# Mutating a minibinder against a Vividuovirus DUF7352 protein

The target was a DUF7352 domain-containing protein from Vividuovirus, possibly a single domain of it.

Target sequence: MHRTARMNEPTLTIHRRTVGVTDWQSFTVPGYVKRLLSVALSRDPLLAEIGIDMWYEVYPEHEGASEVAVQVIGTGGRFPTARLGDPIGTVVTPAGMVWHVYAYSKFEAPQ

Starting design: DYEIILKMLFSLFRQILNVKNREEKIKYFDQLENAIDRIIEILSAEEDASDEDDDETKEFIKFLKALKKIAKIYEEIEEAQ

Computed backbone of the complex, before any changes:
Amino acid sequence: MHRTARMNEPTLTIHRRTVGVTDWQSFTVPGYVKRLLSVALSRDPLLAEIGIDMWYEVYPEHEGASEVAVQVIGTGGRFPTARLGDPIGTVVTPAGMVWHVYAYSKFEAPQ
Amino acid sequence: DYEIILKMLFSLFRQILNVKNREEKIKYFDQLENAIDRIIEILSAEEDASDEDDDETKEFIKFLKALKKIAKIYEEIEEAQ
């Protein structure tokens, strides 16, 4: 017995989101975020001092959505670890500010 | 978009206010002032290259200069403690 005649092969793609510096923030991504990849300073010259690009793998056609939670921590700071995600990377701004980025994602199936 | 720059600047400002180490907070405010200067520099260069009279950009630069002064005041307050 064949599955349906139309095979839905999952297509993984890489998306980018620019986030600011805050001790906690979250955003919603349509689909299933498989893995958080990396961070770097924003490529927009106006945002390079204040914005952080984050790349992630996603199945955008997957039903549902993912919540991505991000924490940006300064060097030498003390922060609660209760909702701390995985270490993704560290960025150094042109002005010399150092930001350590932790993040995790959680998939929410459609209701 | 100026709204995005403002949102990120205010978020950064608030994050620096939460830094507990006095000497690190002073350093962060100095770095914030320098970051604002770089944003002003880029916007000023773009305005100078444009034939358009862009009052919105001029007002935004004026606001950024005021924000830099506020950051300097916070830095001076921390230095005085």
């Amino acid at each position: 017995m064949h599955r349906t005649a139309r095979m839905n092969e999952p297509t993984l793609t890489i998306h980018r989101r620019t986030v600011g510096v805050t001790d906690w923030q979250s955003f919603t991504v349509p689909g299933y975020v498989k893995r958080l990849l990396s961070v770097a300073l924003s490529r927009d010259p106006l945002l390079a001092e204040i914005g952080i690009d984050m790349w992630y793998e996603v199945y955008p056609e997957h039903e549902g959505a993912s919540e991505v939670a991000v924490q940006v921590i300064g060097t030498g700071g003390r922060f609660p670890t209760a909702r701390l995600g995985d270490p993704i990377g560290t960025v150094v701004t042109p002005a010399g500010m150092v930001w350590h980025v932790y993040a995790y994602s959680k998939f929410e199936a459609p209701q | 978009d100026y709204e995005i720059i403002l949102k990120m600047l205010f978020s950064l400002f608030r994050q620096i206010l939460n830094v507990k180490n006095r000497e690190e907070k002073i350093k962060y405010f100095d770095q914030l002032e320098n970051a604002i200067d770089r944003i002003i520099e880029i916007l000023s260069a773009e305005e100078d290259a444009s034939d358009e009279d862009d009052d919105e950009t001029k007002e935004f630069i004026k606001f950024l200069k005021a924000l830099k002064k506020i950051a300097k005041i916070y830095e001076e307050i921390e230095e005085a403690q």

The 81-residue minibinder met the target with two helices. On helix 1, Met8 and Leu12 covered a largely hydrophobic surface that included target Val21, Ile50, Met97 and Trp99, while Ser11 and Gln15 hydrogen-bonded to the target backbone. Helix 2 ran from Tyr28, beside target Trp99, past target Glu49 to Ile42 and Leu43, which rested on target Leu46.

All structures and outcomes here are model predictions, and experiments might show something different. Each variant was built on, and compared with, the baseline, meaning the best design so far.

## 1. Tyr28Trp

Owing to Tyr28Trp, the complex was predicted to weaken sharply. On helix 2, the tyrosine had lain against target Met97 and Trp99. The tryptophan kept Trp99 and reached target Gly74 but left Met97, and binder Gln15 lost its hydrogen bond to the backbone of target Val72. The larger ring probably fitted poorly and disturbed its neighbours.

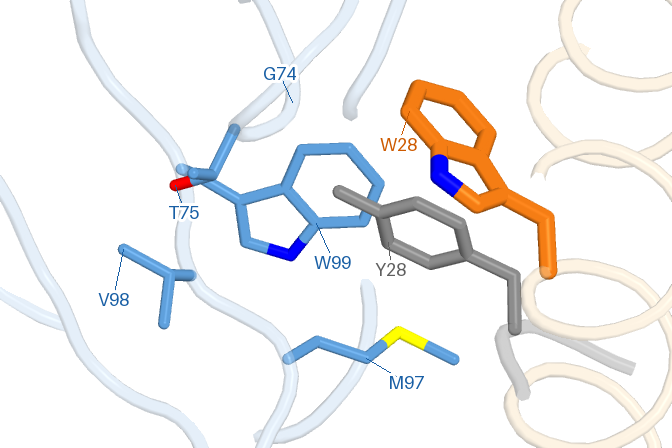
Tyr28Trp near target Gly74, Met97 and Trp99, with the old side chain gray, the new one orange and target residues blue. In every panel, a dashed line is a polar contact in that particular model; the text goes by what most predictions agree on, which may be fewer bonds.

## 2. Arg14Gly + Ile39Phe

Arg14Gly + Ile39Phe was tried, and modelled binding held steady. Arg14, on helix 1, had only grazed target Thr22, so the glycine gave up little. On helix 2, Phe39 kept the isoleucine's contact with target Ile50 and added target Leu46, while binder Ile4 and Ile5 slipped off the target. Gains and losses may have cancelled, and the baseline was unchanged.

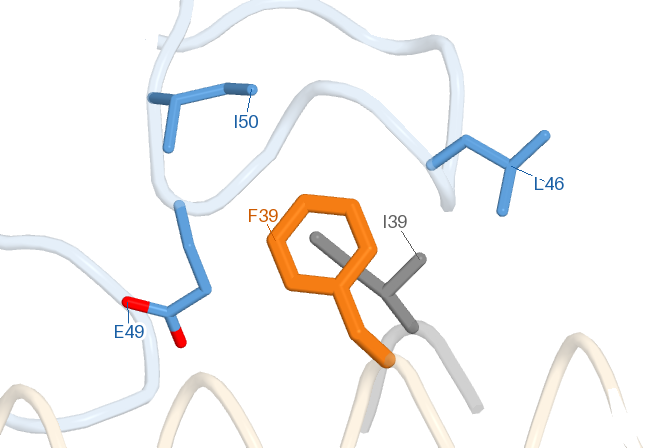
Ile39Phe beside target Leu46, Glu49 and Ile50.

## 3. Arg38Gln

Edited by Arg38Gln, the binder was expected to bind less strongly. The arginine, on helix 2, had formed a salt bridge with target Glu49 and leaned on target Pro94. The shorter, neutral glutamine scarcely reached Glu49 and left Pro94. Losing its hold on both sides probably explained the decline.

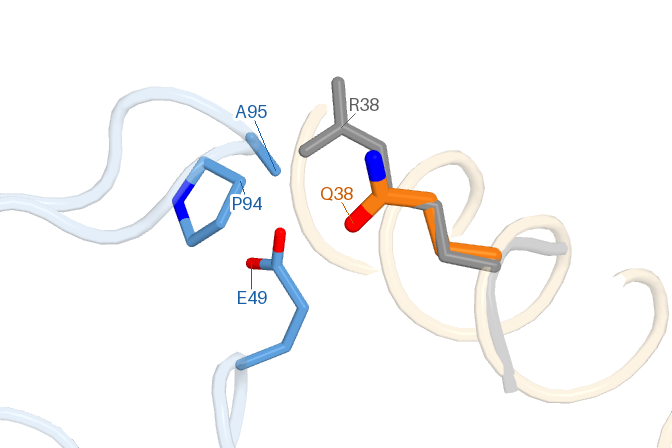
Arg38Gln with target Glu49, Pro94 and Ala95.

## 4. Ala35Leu + Ile39Met

Benchmarked against the baseline, Ala35Leu + Ile39Met ranked far lower for predicted binding. Both helix 2 side chains touched more of the target: Leu35 added Ile50 to the alanine's contact with Glu49, and Met39 added Leu46 to the isoleucine's contact with Ile50. However, binder Ser11 lost its hydrogen bond to target Val21, and binder Tyr28 came off target Trp99. The added bulk may have propped the interface open, though neither mutation could be singled out here.

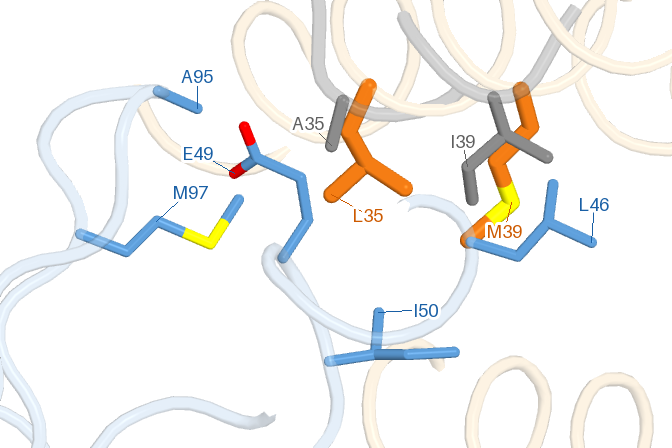
Ala35Leu + Ile39Met facing target Leu46, Glu49 and Ile50.

## 5. Val19Ile

With Val19Ile, the computed complex strengthened. The valine, in the binder loop after helix 1, had made no lasting contact, and the isoleucine only brushed target Thr75 and Gly76. Elsewhere, binder Leu12 gained target Ile50 and binder Ile4 lost target Leu47. These small changes did not clearly explain the gain. The variant became the baseline.

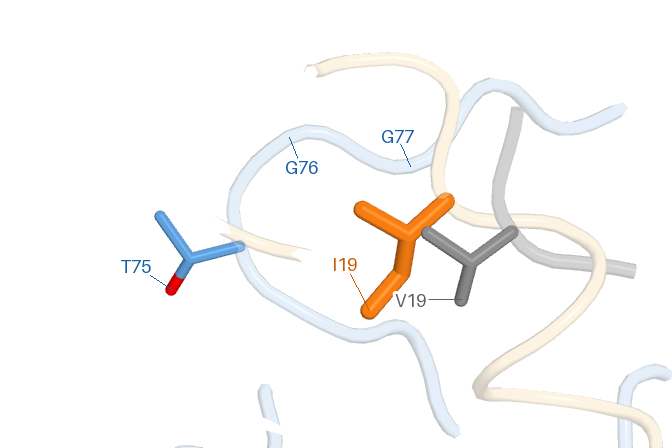
Val19Ile next to target Thr75, Gly76 and Gly77.

## 6. Asn34Glu

When Asn34Glu was tried, binding stayed level, per the model. This helix 2 position went from a glancing contact with target Ala95 to a firmer one. Alanine offers no charged partner for glutamate, which may be why the closer approach earned nothing. The mutation was not kept.

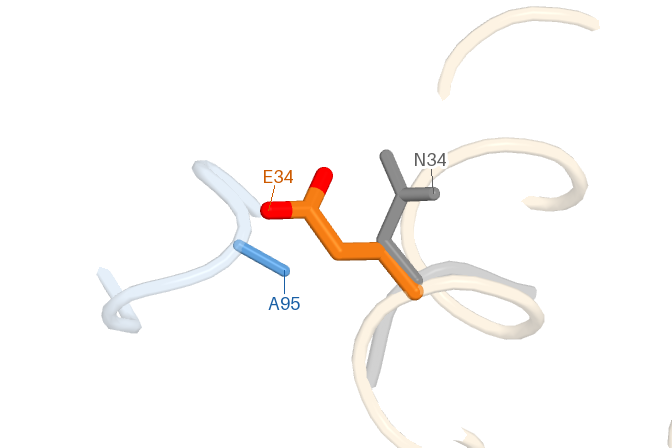
Asn34Glu beside target Ala95.

## 7. Met8Phe + Leu12Thr

Carrying Met8Phe + Leu12Thr, the binder was predicted to bind more strongly. Met8 had touched target Gly20 and Ile50, whereas Phe8 spread across target Thr18, Val19, Gly20, Leu47, Ile50 and Gly51. Thr12 gave up the leucine's packing against target Val21, Ile50, Met97 and Trp99, but its backbone hydrogen-bonded to that of Val21. Binder Ile16 also settled on target Trp99.

Glycines leave room for a flat ring, and a smaller residue one turn along may have let helix 1 sit closer. Neither mutation was tested alone, so the credit belonged to the pair, which joined Val19Ile in the baseline.

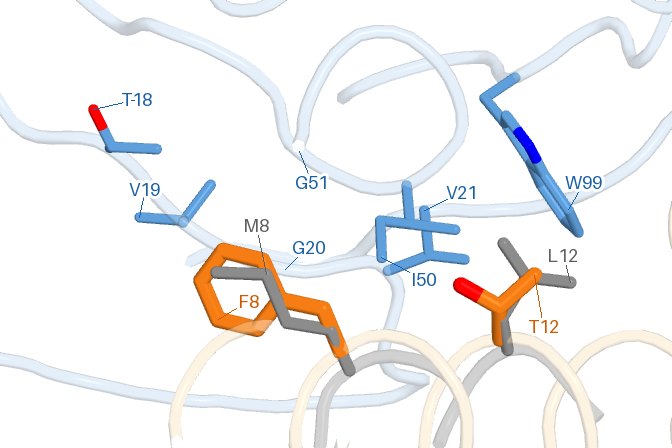
Met8Phe + Leu12Thr against target Thr18, Val19, Gly20, Val21, Ile50, Gly51 and Trp99.

## 8. Ser11Arg + Tyr28Asn

Against the baseline, Ser11Arg + Tyr28Asn ranked much lower for modelled binding. Arg11 traded the serine's hydrogen bond to target Val21 for a salt bridge with target Asp23, a hydrogen bond to the target Val72 backbone and new packing.

In this baseline, Tyr28 had nestled among target Gly74, Met97, Val98 and Trp99, hydrogen-bonding to the backbones of target Thr75 and Val98. Asn28 retained only a faint touch on Met97. The binder shifted, and its Phe8 left target Thr18 and Val19. Losing the tyrosine was a plausible cause, though the arginine may have contributed.

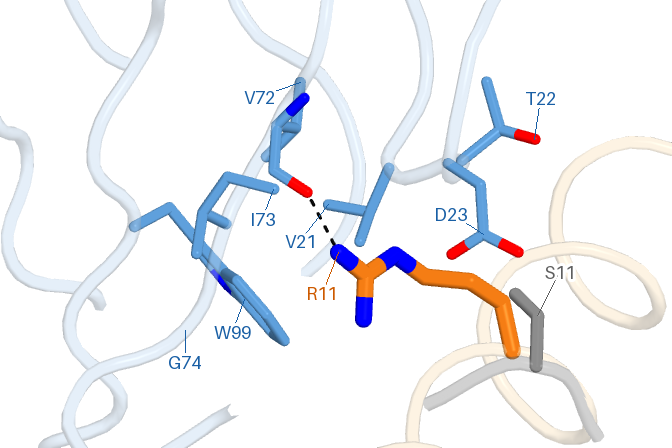
Ser11Arg near target Val21, Asp23, Val72 and Trp99, with the old binder laid onto the new pose.

## 9. Tyr28Asp

As a result of Tyr28Asp, the modelled complex weakened greatly. The aspartate hardly met target Thr75 and Met97, and the tyrosine's packing and hydrogen bonds were gone. Binder Phe8 again left target Thr18 and Val19. With both a larger ring and a small acid faring badly on their own, the site appeared to need tyrosine's particular shape and hydroxyl reach.

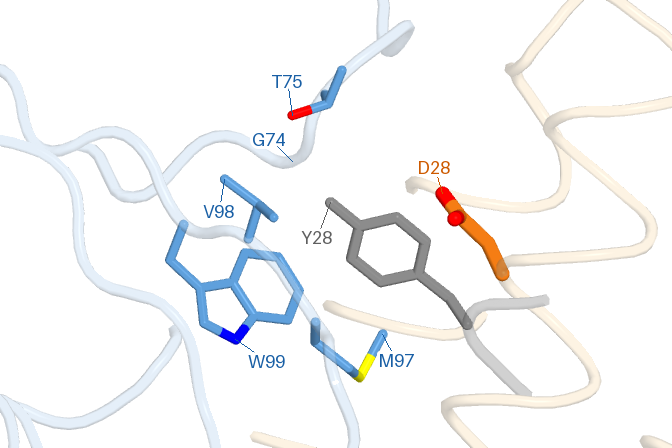
Tyr28Asp among target Gly74, Thr75, Met97, Val98 and Trp99.

## 10. Leu9Ala

Leu9Ala was tried, and computed binding stayed about the same. The helix 1 leucine had rested on target Ile50, which the alanine only skimmed, and binder Phe8 lost target Thr18. The leucine's contact seemed dispensable, perhaps because Phe8 also covered Ile50. The baseline kept Leu9.

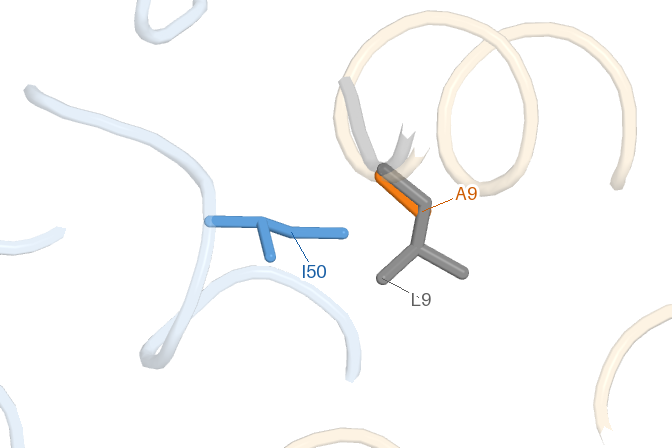
Leu9Ala beside target Ile50.

## 11. Glu24Arg + Leu43Lys

With Glu24Arg + Leu43Lys, at opposite ends of helix 2, the binder was expected to hold the target less tightly. Glu24 had been at the fringe of target Thr75, whereas Arg24 formed a salt bridge with target Asp23 and touched target Pro80. Lys43 still lay on target Leu46, but put a charge beside that hydrophobic residue. The pose moved, and binder Ser11 lost its hydrogen bond to target Val21. Either mutation could have been responsible.

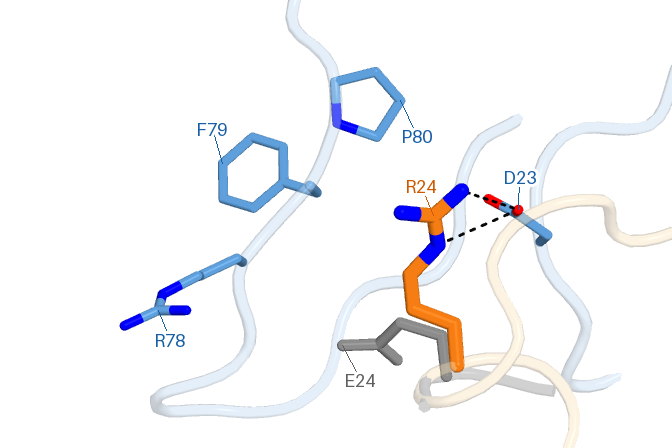
Glu24Arg near target Asp23 and Pro80, with the old binder laid onto the new pose.

## 12. Leu9Met

Compared with the baseline, Leu9Met ranked about equally for predicted binding. Methionine covered target Ile50 as leucine had, and binder Thr12 also reached that residue. Together with the alanine result, this suggested that position 9 tolerated nonpolar side chains of different sizes. The mutation was not carried forward.

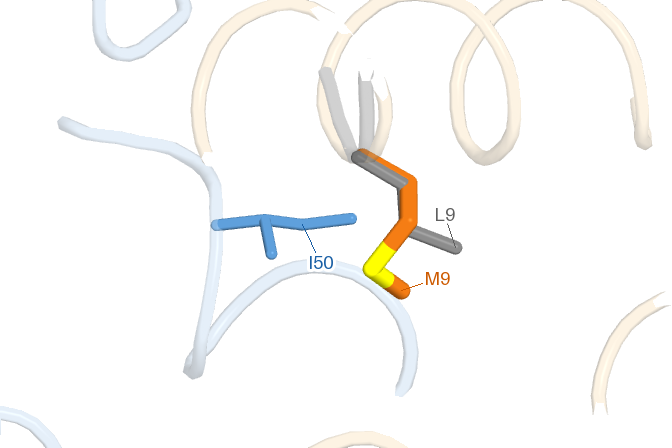
Leu9Met beside target Ile50.

## 13. Lys20Met

Owing to Lys20Met, the predicted complex became much weaker. In the binder loop, the lysine had lain along target Arg78 and made a backbone-to-backbone hydrogen bond with target Gly76. The methionine turned instead to target Gly74 and Trp99. Binder Ile16 lost Trp99, and binder Gln15 lost its hydrogen bond to target Asp23. The hydrophobic side chain may have tucked inward, pulling the loop out of position.

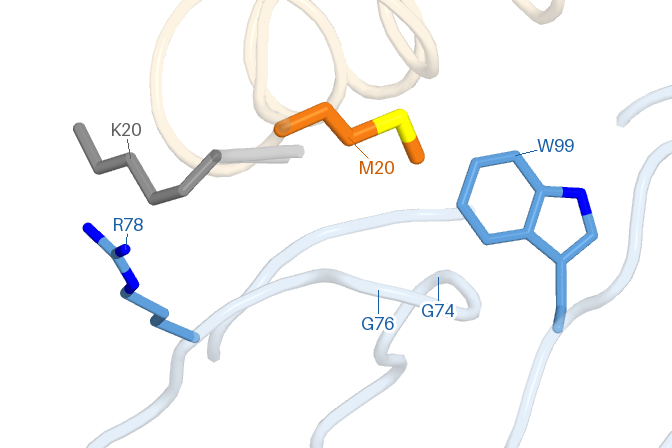
Lys20Met with target Gly74, Gly76, Arg78 and Trp99.

## 14. Tyr28Ser + Ala35Tyr

Tyr28Ser + Ala35Tyr was tried, and binding dropped steeply, per the model. The variant could not be placed reliably on the target, so its contacts were unknown. It removed the ring beside target Met97 and Trp99 and added one where alanine had sat against target Glu49. Both changes were plausibly harmful, but their shares could not be separated.

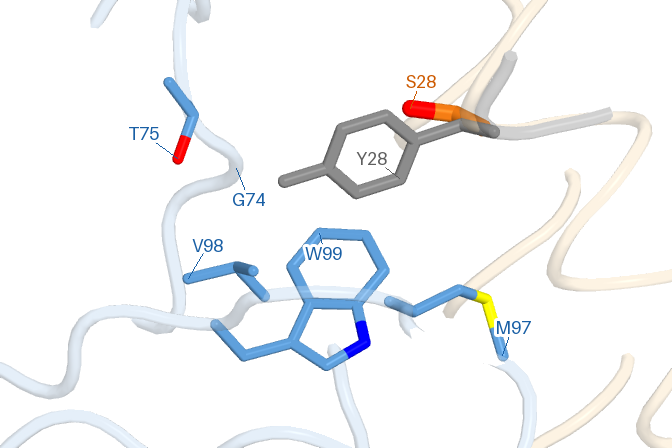
Tyr28Ser near target Gly74, Met97 and Trp99, with the variant laid onto the earlier design's pose.

## 15. Ala35Leu

Edited by Ala35Leu alone, the binder was predicted to bind far less strongly. Again no dependable pose emerged. The alanine had fitted against target Glu49, and every variant with a larger residue there had fallen sharply. This single mutation supported the inference that helix 2 passed too close to the target at this point to admit bulk.

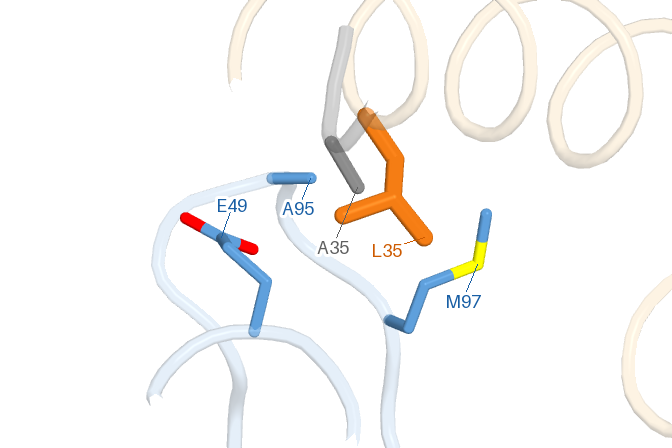
Ala35Leu near target Glu49, Ala95 and Met97.

## 16. Arg38His

Benchmarked against the baseline, Arg38His ranked about the same for computed binding. In this baseline, Arg38 touched target Pro94 but no longer formed its salt bridge. Histidine kept Pro94, added target Ala95, and both touched and hydrogen-bonded to target Glu49. Unlike the earlier glutamine, it stayed engaged with this patch, suggesting that contact mattered more than a full positive charge. Arg38 was retained.

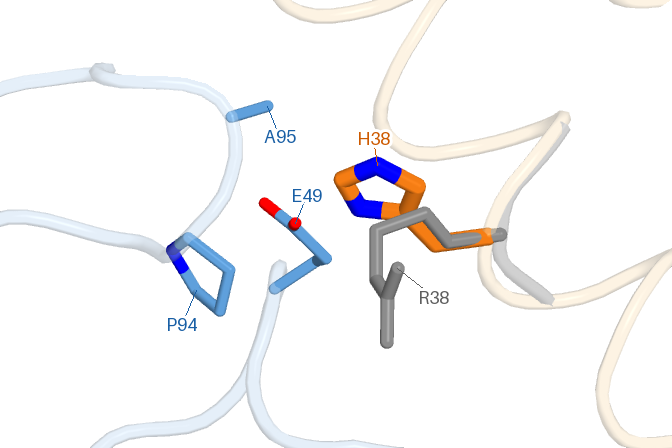
Arg38His with target Glu49, Pro94 and Ala95.

## The best design

The best design came from variant 7 and carried Met8Phe + Leu12Thr + Val19Ile. Its predicted binding was far better than that of the start, and its interface was modelled with confidence.

Final sequence: DYEIILKFLFSTFRQILNIKNREEKIKYFDQLENAIDRIIEILSAEEDASDEDDDETKEFIKFLKALKKIAKIYEEIEEAQ

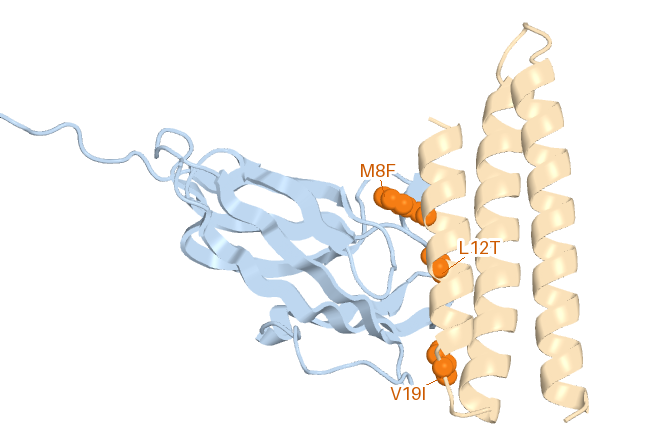
The whole final complex, with the target pale blue, the binder pale orange and side chains that differ from the start as orange spheres.

## What this target wants from a binder

On helix 1, the predictions favored an aromatic Phe8 over target Gly20 and Ile50, paired with the smaller Thr12. Binder Ser11 and Gln15 supplied hydrogen bonds to the target backbone around Val21, Asp23 and Val72, and several weaker variants lost one of these. In the binder loop, the predictions favored isoleucine over valine at 19 and lysine over methionine at 20.

On helix 2, they favored tyrosine at 28, with its ring against target Met97 and Trp99 and hydrogen bonds to the nearby backbone. They also favored a small alanine at 35, and arginine or histidine at 38 to reach the target's Glu49 and Pro94 patch. Binder positions 9 and 34 tolerated the substitutions tried.

The changes to avoid were replacing Tyr28, enlarging Ala35, and putting methionine at 20 or glutamine at 38. Extra contacts did not ensure better predicted binding: both variants that added a salt bridge to target Asp23, each alongside another mutation, shifted the pose and ranked lower.